Client: The target is a META domain-containing protein from Sphingobacteriaceae, and the binder is an 81-residue minibinder.
Target sequence: MKIYLLLCLFALTSCNAVQHTADIPKLGESNWKLVAIEQKPVNFGDRAFLKFDEKEHKVSGKAVCNSFSSDYEMSGQKITFSGIISTKMYCEGIMDDENQIITQFQKTNRYEVKSDKLYLYAEGKLAMTFKR
Starting design: DTLLDRLPELVKFAVRSARENKRPVLAVAEVEDRVFIAEVGPEGKILALFDNGSPVNFRMLSDNRVRLEFDGKTYEFELPQ

Co-folded model of the target and the binder:
Amino acid sequence: MKIYLLLCLFALTSCNAVQHTADIPKLGESNWKLVAIEQKPVNFGDRAFLKFDEKEHKVSGKAVCNSFSSDYEMSGQKITFSGIISTKMYCEGIMDDENQIITQFQKTNRYEVKSDKLYLYAEGKLAMTFKR
Amino acid sequence: DTLLDRLPELVKFAVRSARENKRPVLAVAEVEDRVFIAEVGPEGKILALFDNGSPVNFRMLSDNRVRLEFDGKTYEFELPQ
């Protein structure tokens, strides 16, 4: 059962009356701002984010300087990204960060949503953390 | 999602990026064992398309409509405004 229902009612059974969430967290309600790469906090402002289109099963965003988009598929807590399209501009001073973001994105195979955080995992390790 | 849809999607993405940023754009799509590249000028003019380094033929039918030939097939689509 979702912990969110329990938070609503302090383990009261009436939290189970929230019927709007199924087994899949809703990702498309807001932009997800990047706040960490692996364990390292980052702050790129509006230049690093994800936005999910749940109807088209597409995600788009920015990896600091370059924009990208991808198809995604979800099953349980698995998520995979495919068909990645990105711009390839050179932006002085940030290309290592951008390359790391794209690399971690490509390797992502699991996700978790807790409260206002989205965690992406690659190869069993925390890859990136986003906040809405 | 399929290989056949990826190059038109790349072109639309690159044109949109170039127009929004008012800068030339090089965009890349990697799918399976293929790498597609689109070069687009600062106002969204398609300059060149590549499939694993080989040029892809294309023709503008109007200001915002393009025809391209890929894997023996013809694709026509509208570019984003």
All structures and binding outcomes discussed here are computed, not measured. The first mutant carries two mutations together: F to N at position 13, in the binder's first helix, and A to K at position 27, in its first strand. Would it bind the target better or worse than the starting design?

Consultant: Far worse, by prediction. In the starting design, F13 lies against a broad patch of the target: S67, F68, S69, I85, S86 and T87. A27 makes only light contact with S86 and T87. With both mutations in place, the model finds no placement of the binder that can be trusted, so there are no new contacts to compare. Asparagine is smaller and polar, which probably suits F68 and I85 poorly, but the lysine arrives with it and the two effects can't be separated. The starting design remains the working design.

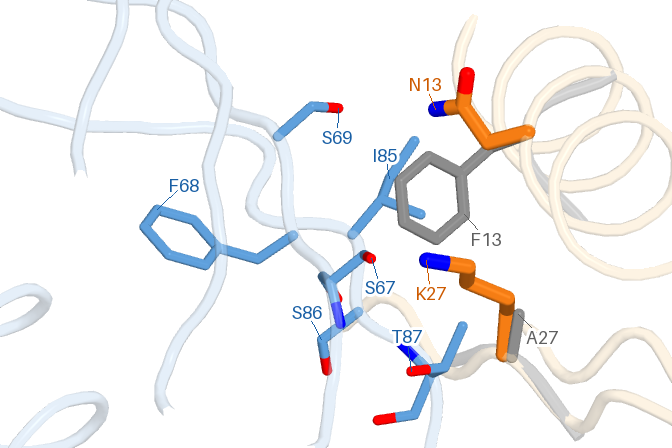
F to N at position 13 with A to K at position 27, near target residues S67, F68, S69, I85, S86 and T87; the old side chains are gray, the new ones orange and the target's residues blue. These views use one predicted model apiece and draw its polar contacts as dashes; the text follows the consensus of the predictions, so the two can differ.

Client: Next is R to K at position 6, also in the first helix. Would that likely compromise the binder's hold on the target?

Consultant: Unlikely; the predicted hold tightens, and the mutant ranks better. R6 forms a salt bridge with the target's D71, sits near the like-charged K58, and rests against G83 and I85. K6 keeps the salt bridge and the contact with G83, and its side chain gains a hydrogen bond to the backbone of G83. It gives up the contact with I85. Lysine keeps the positive charge that D71 calls for, and the added hydrogen bond may account for the gain. K6 is now part of the working design.

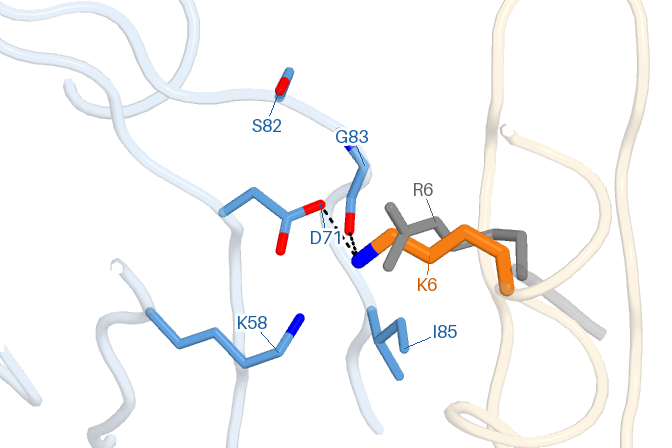
R to K at position 6, with target residues K58, D71, S82, G83 and I85.

Client: To decide what to keep: L to F at position 10, in the helix, comes together with V to A at position 25, in the strand. Should this mutant bind worse than the working design?

Consultant: Yes, far worse, as predicted. L10 nestles against the target's I85, and V25 has a slight contact with T87. The mutant has no reliable modelled placement, so what F10 and A25 would touch is unknown. Phenylalanine is bulkier than leucine and may not fit beside I85, while alanine offers less surface than valine. Either change could be responsible, or both. The working design stays as it is.

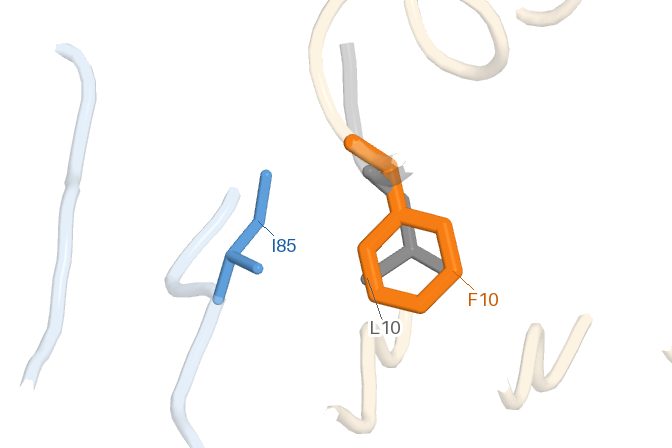
L to F at position 10, beside target residue I85.

Client: Then two neighbours in the first strand: V to L at position 28 and A to G at position 29. Better or worse than the working design?

Consultant: Worse, according to the prediction, though not drastically. V28 pairs with S86 through a backbone hydrogen bond, and its side chain rests on K88; L28 keeps both contacts. A29 sits against I85, whereas G29 only grazes I84 and I85. The visible loss is therefore at position 29, where glycine has no side chain to cover I85. That makes glycine the likelier culprit, but the mutations come as a pair, so this isn't proven. Neither is carried forward.

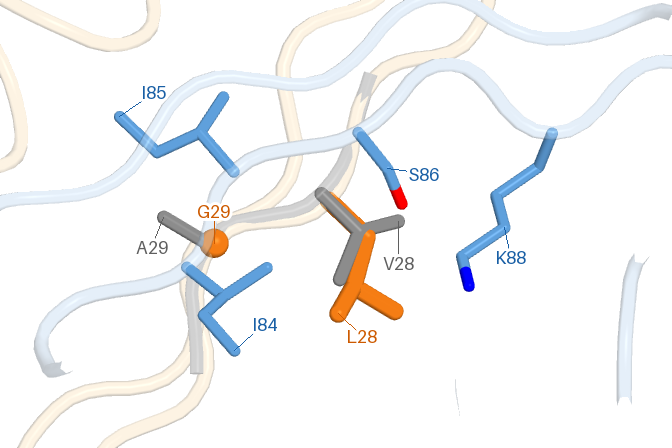
V to L at position 28 and A to G at position 29, with target residues I84, I85, S86 and K88.

Client: Back to position 27, this time alone: A to L. Would it likely compromise the hold on the target?

Consultant: Yes, severely, by prediction. A27 has just a light contact with S86 and T87, yet replacing it leaves the model without a dependable way to place the binder. Leucine is much larger than alanine, so lack of room is a plausible reason. This also bears on the first mutant, where lysine at 27 could have done harm of its own alongside the loss of F13. A27 stays in the working design.

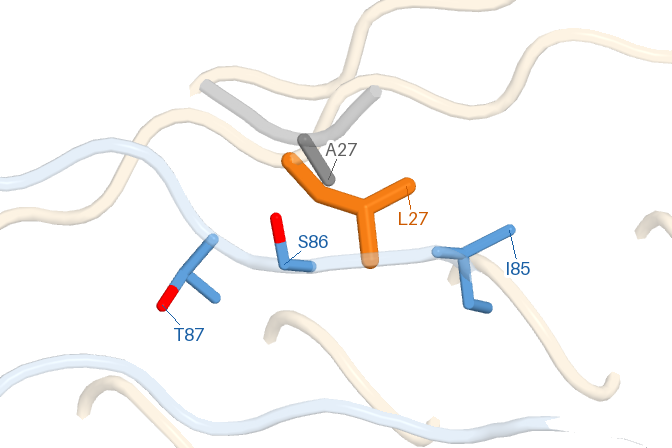
A to L at position 27, near target residues I85, S86 and T87.

Client: What about V to P at position 28? Should we expect this mutant to bind worse than the working design?

Consultant: Yes, far worse in the predictions. V28 contributes a backbone hydrogen bond to the target's S86 and a side-chain contact with K88. With P28, no trustworthy arrangement of the complex emerges. Proline generally fits badly into a hydrogen-bonded strand, so the pairing with S86 is probably what suffers. V28 remains.

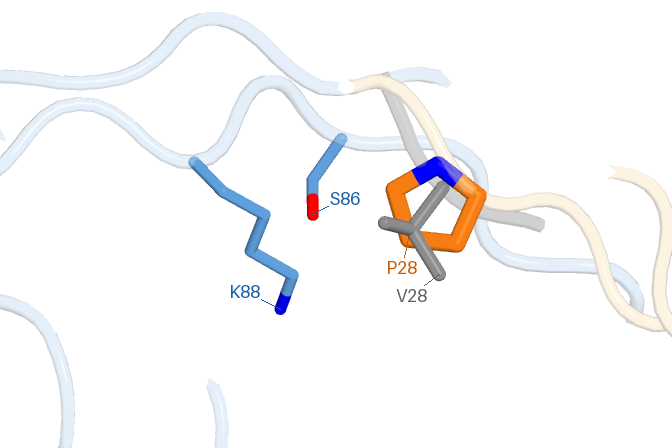
V to P at position 28, beside target residues S86 and K88.

Client: A to S at position 29 is a small change. Does it leave the mutant better or worse than the working design?

Consultant: Far worse, as modelled. A29 lies against the target's I85, and the serine mutant has no confidently predicted placement. The two side chains are close in size, so polarity is the more likely problem: a hydroxyl group is a poor partner for the greasy I85. Even so, the size of the drop is surprising for so small a change, and the contacts can't explain it fully. A29 stays.

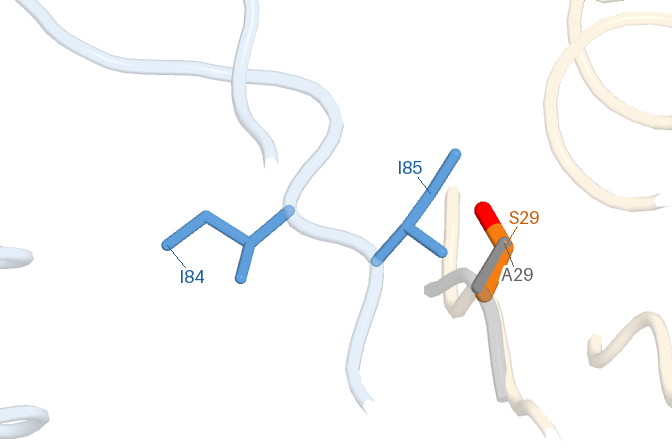
A to S at position 29, facing target residues I84 and I85.

Client: And A to I at the same position? Would that likely weaken the hold?

Consultant: Yes, the hold is expected to weaken, by a plain margin rather than a large one. I29 keeps the contact with I85 and adds one with G83. The cost appears at K6, which loses its side-chain hydrogen bond to the backbone of G83, its contact with G83 and its closeness to K58. Isoleucine suits I85 in polarity, but its bulk may disturb K6. The working design keeps A29.

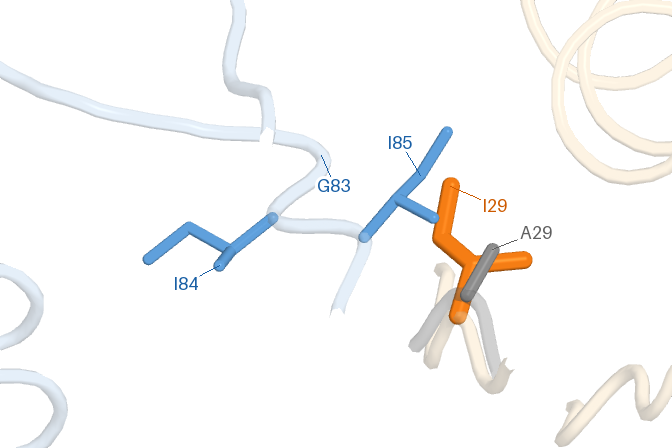
A to I at position 29, with target residues G83, I84 and I85.

Client: In the helix, E to I at position 9. Should this mutant bind the target worse than the working design?

Consultant: Yes, and by a wide margin, on the predictions. E9 forms a salt bridge with the target's K58 and rests on I85, although it also sits near the like-charged D71. Once I9 replaces it, the model offers no convincing placement. Isoleucine could in principle suit I85, but it carries no charge to pair with K58, and that loss is the likely reason. E9 stays.

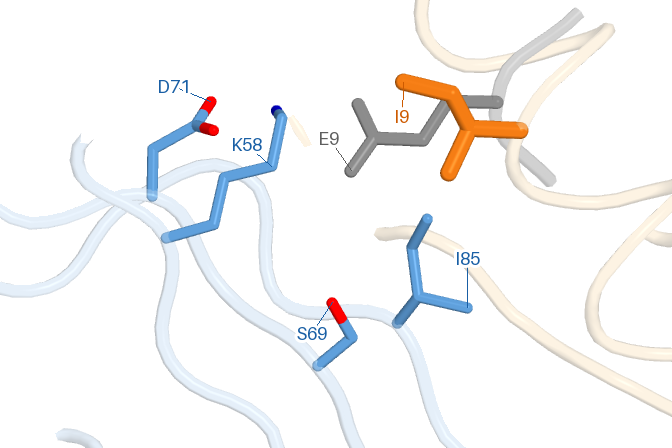
E to I at position 9, near target residues K58, S69, D71 and I85.

Client: Another pair: P to M at position 8, in the helix, and L to T at position 26, in the strand. Better or worse than the working design?

Consultant: Better, by prediction. Neither mutation changes its own contacts: position 8 has no steady contact with the target before or after, and position 26 keeps its backbone hydrogen bond to K88. The one recorded gain is elsewhere, where K6 now also rests on I85. The contacts don't show which mutation helps, or why, so the credit stays with the pair. M8 and T26 both enter the working design.

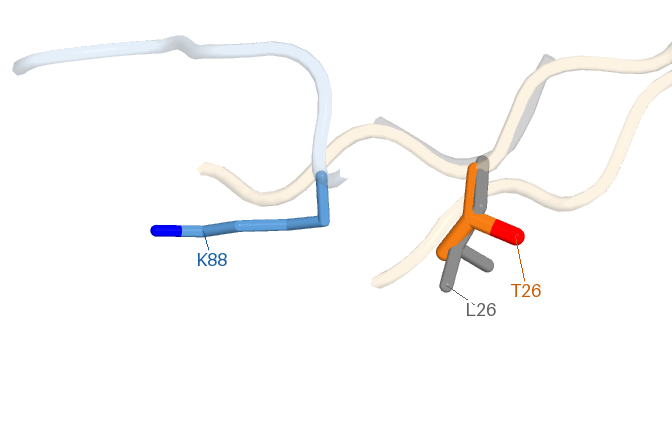
L to T at position 26, beside target residue K88.

Client: S to A at position 17, further along the helix. Does it compromise the binder's hold?

Consultant: Unlikely; the predicted hold stays about the same. S17 has only a faint contact with the target's T87, and A17 has the same. At such a marginal spot, losing a hydroxyl group seems to matter little. With no gain to justify the change, the working design keeps S17.

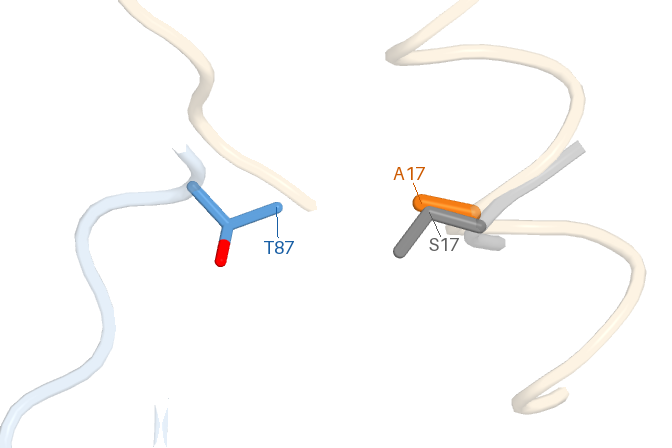
S to A at position 17, near target residue T87.

Client: Now K to R at position 6, which restores the original residue in the newer background. Should this mutant bind worse than the working design?

Consultant: Yes, worse, as computed. R6 keeps the salt bridge with D71, the side-chain hydrogen bond to the backbone of G83 and the contact with G83, but it loses I85. Elsewhere, E9 loses its contact with I85 and its closeness to D71, and E30 loses a backbone hydrogen bond to I84. Both residues are positively charged, so charge isn't the difference; arginine's larger head group may fit less neatly. The result agrees with the earlier gain from R to K. K6 stays.

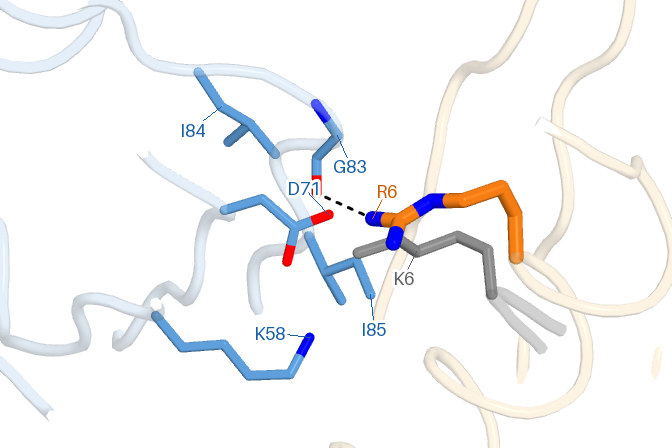
K to R at position 6, with target residues K58, D71, G83, I84 and I85.

Client: Position 29 again, with A to V. Better or worse than the working design?

Consultant: Better, the predictions say. A29 touches only I85, while V29 reaches G83, I84 and I85. V25 also settles against T87, though E30 loses its backbone hydrogen bond to I84. Valine is nonpolar and larger than alanine but smaller than isoleucine, so it may cover this patch without the disturbance at K6 seen with I29. V29 joins the working design.

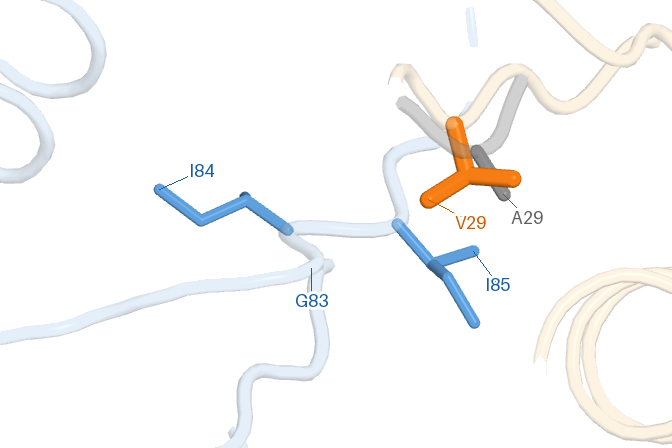
A to V at position 29, with target residues G83, I84 and I85.

Client: With valine there, would V to D at position 29 likely compromise the hold?

Consultant: Yes, drastically, by prediction. V29's contacts with G83, I84 and I85 have no reliable counterpart in the mutant, because the model can't place it with confidence. Aspartate brings a negative charge to a spot facing the nonpolar I85, a likely mismatch and a harsher one than serine's. V29 stays.

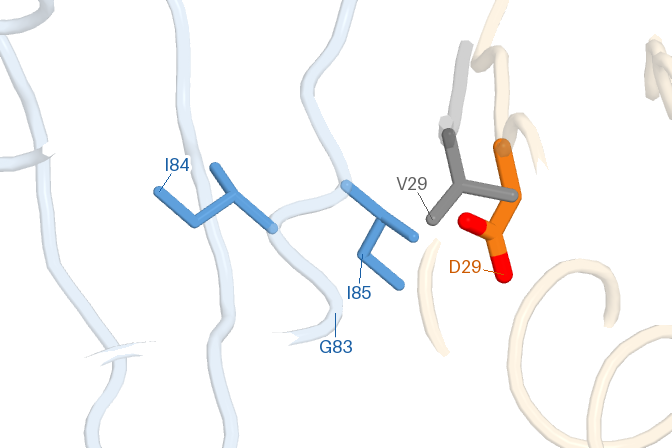
V to D at position 29, facing target residues G83, I84 and I85.

Client: Near the start of the helix, D to R at position 5 reverses a charge. Should this mutant bind worse than the working design?

Consultant: No, it is predicted to bind better. D5 has no steady contact with the target. R5 forms a salt bridge with D71, joining K6 there, and this attraction is the probable source of the gain. There are costs: R5 sits near the like-charged K58, and E9 loses its contact with I85. On balance the prediction favors the change, and R5 is carried forward.

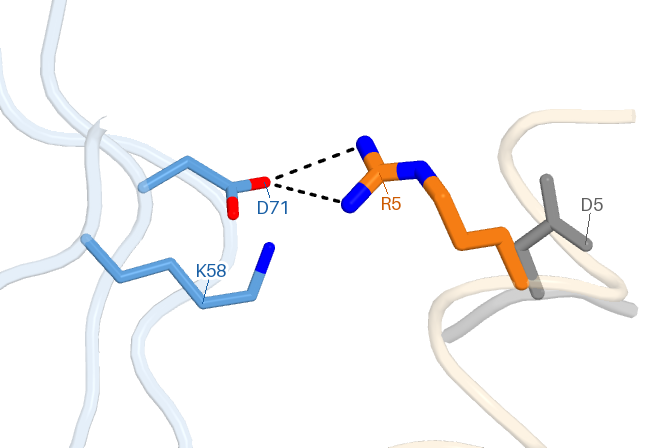
D to R at position 5, near target residues K58 and D71.

Client: V to M at position 29: better or worse than the working design?

Consultant: Far worse, as predicted. M29 still touches I85 but loses G83 and I84. The damage spreads to the helix, where R5 loses its salt bridge with D71 and K6 loses its hydrogen bond to the backbone of G83. Methionine is nonpolar, so polarity isn't the issue; its longer, more flexible side chain may simply fit this spot badly. V29 stays.

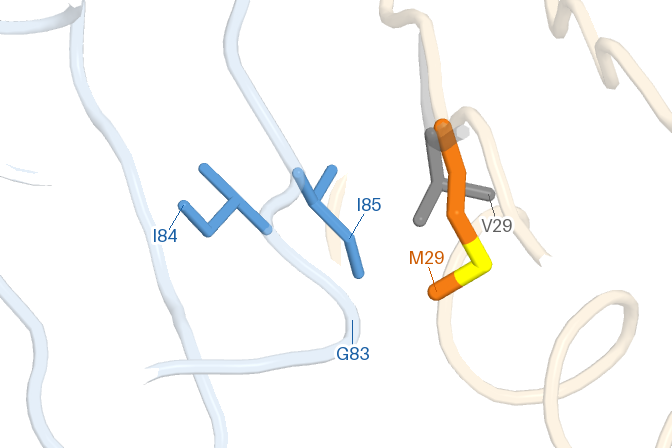
V to M at position 29, with target residues G83, I84 and I85.

Client: Finally, V to A at position 29, going back to the starting residue. Does that compromise the hold?

Consultant: Yes, the hold is expected to loosen, by a plain margin. A29 keeps I85 but gives up G83 and I84. E30 regains its backbone hydrogen bond to I84, yet that doesn't make up the difference in the prediction. Alanine's smaller nonpolar surface is the likely reason, in line with the earlier gain from A to V. V29 stays.

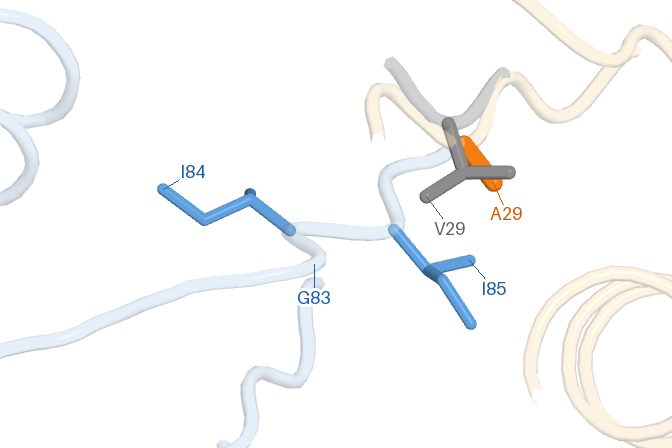
V to A at position 29, with target residues G83, I84 and I85.

Client: Which design comes out best overall?

Consultant: The working design as it now stands, with R5, K6, M8, T26 and V29 in place of the starting residues. It is predicted to bind far better than the starting design, and its modelled interface is confident.
Final design: DTLLRKLMELVKFAVRSARENKRPVTAVVEVEDRVFIAEVGPEGKILALFDNGSPVNFRMLSDNRVRLEFDGKTYEFELPQ

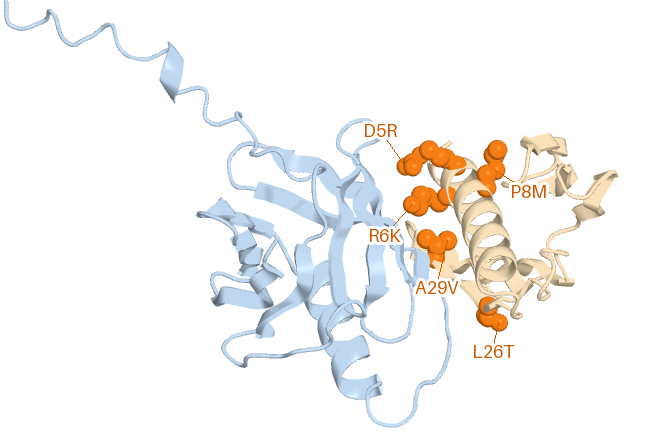
The whole final complex, with the target in pale blue, the binder in pale orange and the side chains that differ from the starting design as orange spheres.

Client: So what does this target want from a binder?

Consultant: The predictions favor a helix that matches the target's charges and a strand that pairs with its edge. On the helix, positions 5 and 6 want positive side chains to meet D71, with lysine preferred over arginine at 6. Position 9 wants a negative one for K58; isoleucine there fails badly. Positions 10 and 13 carry leucine and phenylalanine against I85 and its surroundings. The mutants that change them fare far worse, but each also carries a strand mutation, so keeping both residues is prudent rather than proven.

On the strand, positions 26 and 28 pair with K88 and S86 through their backbones, so proline at 28 is one to avoid. Position 27 wants to stay small: leucine alone is predicted to be very costly. Position 29 is the most closely tested, and it favors a compact, nonpolar side chain against G83, I84 and I85. Valine does best, alanine and isoleucine trail it, and serine, aspartate and methionine fare far worse than the designs they are compared with. Glycine also looks poor, though it is tried only alongside another mutation. Position 17 appears to tolerate either serine or alanine. The gain from M8 and T26 belongs to the pair, and the contacts leave it unexplained.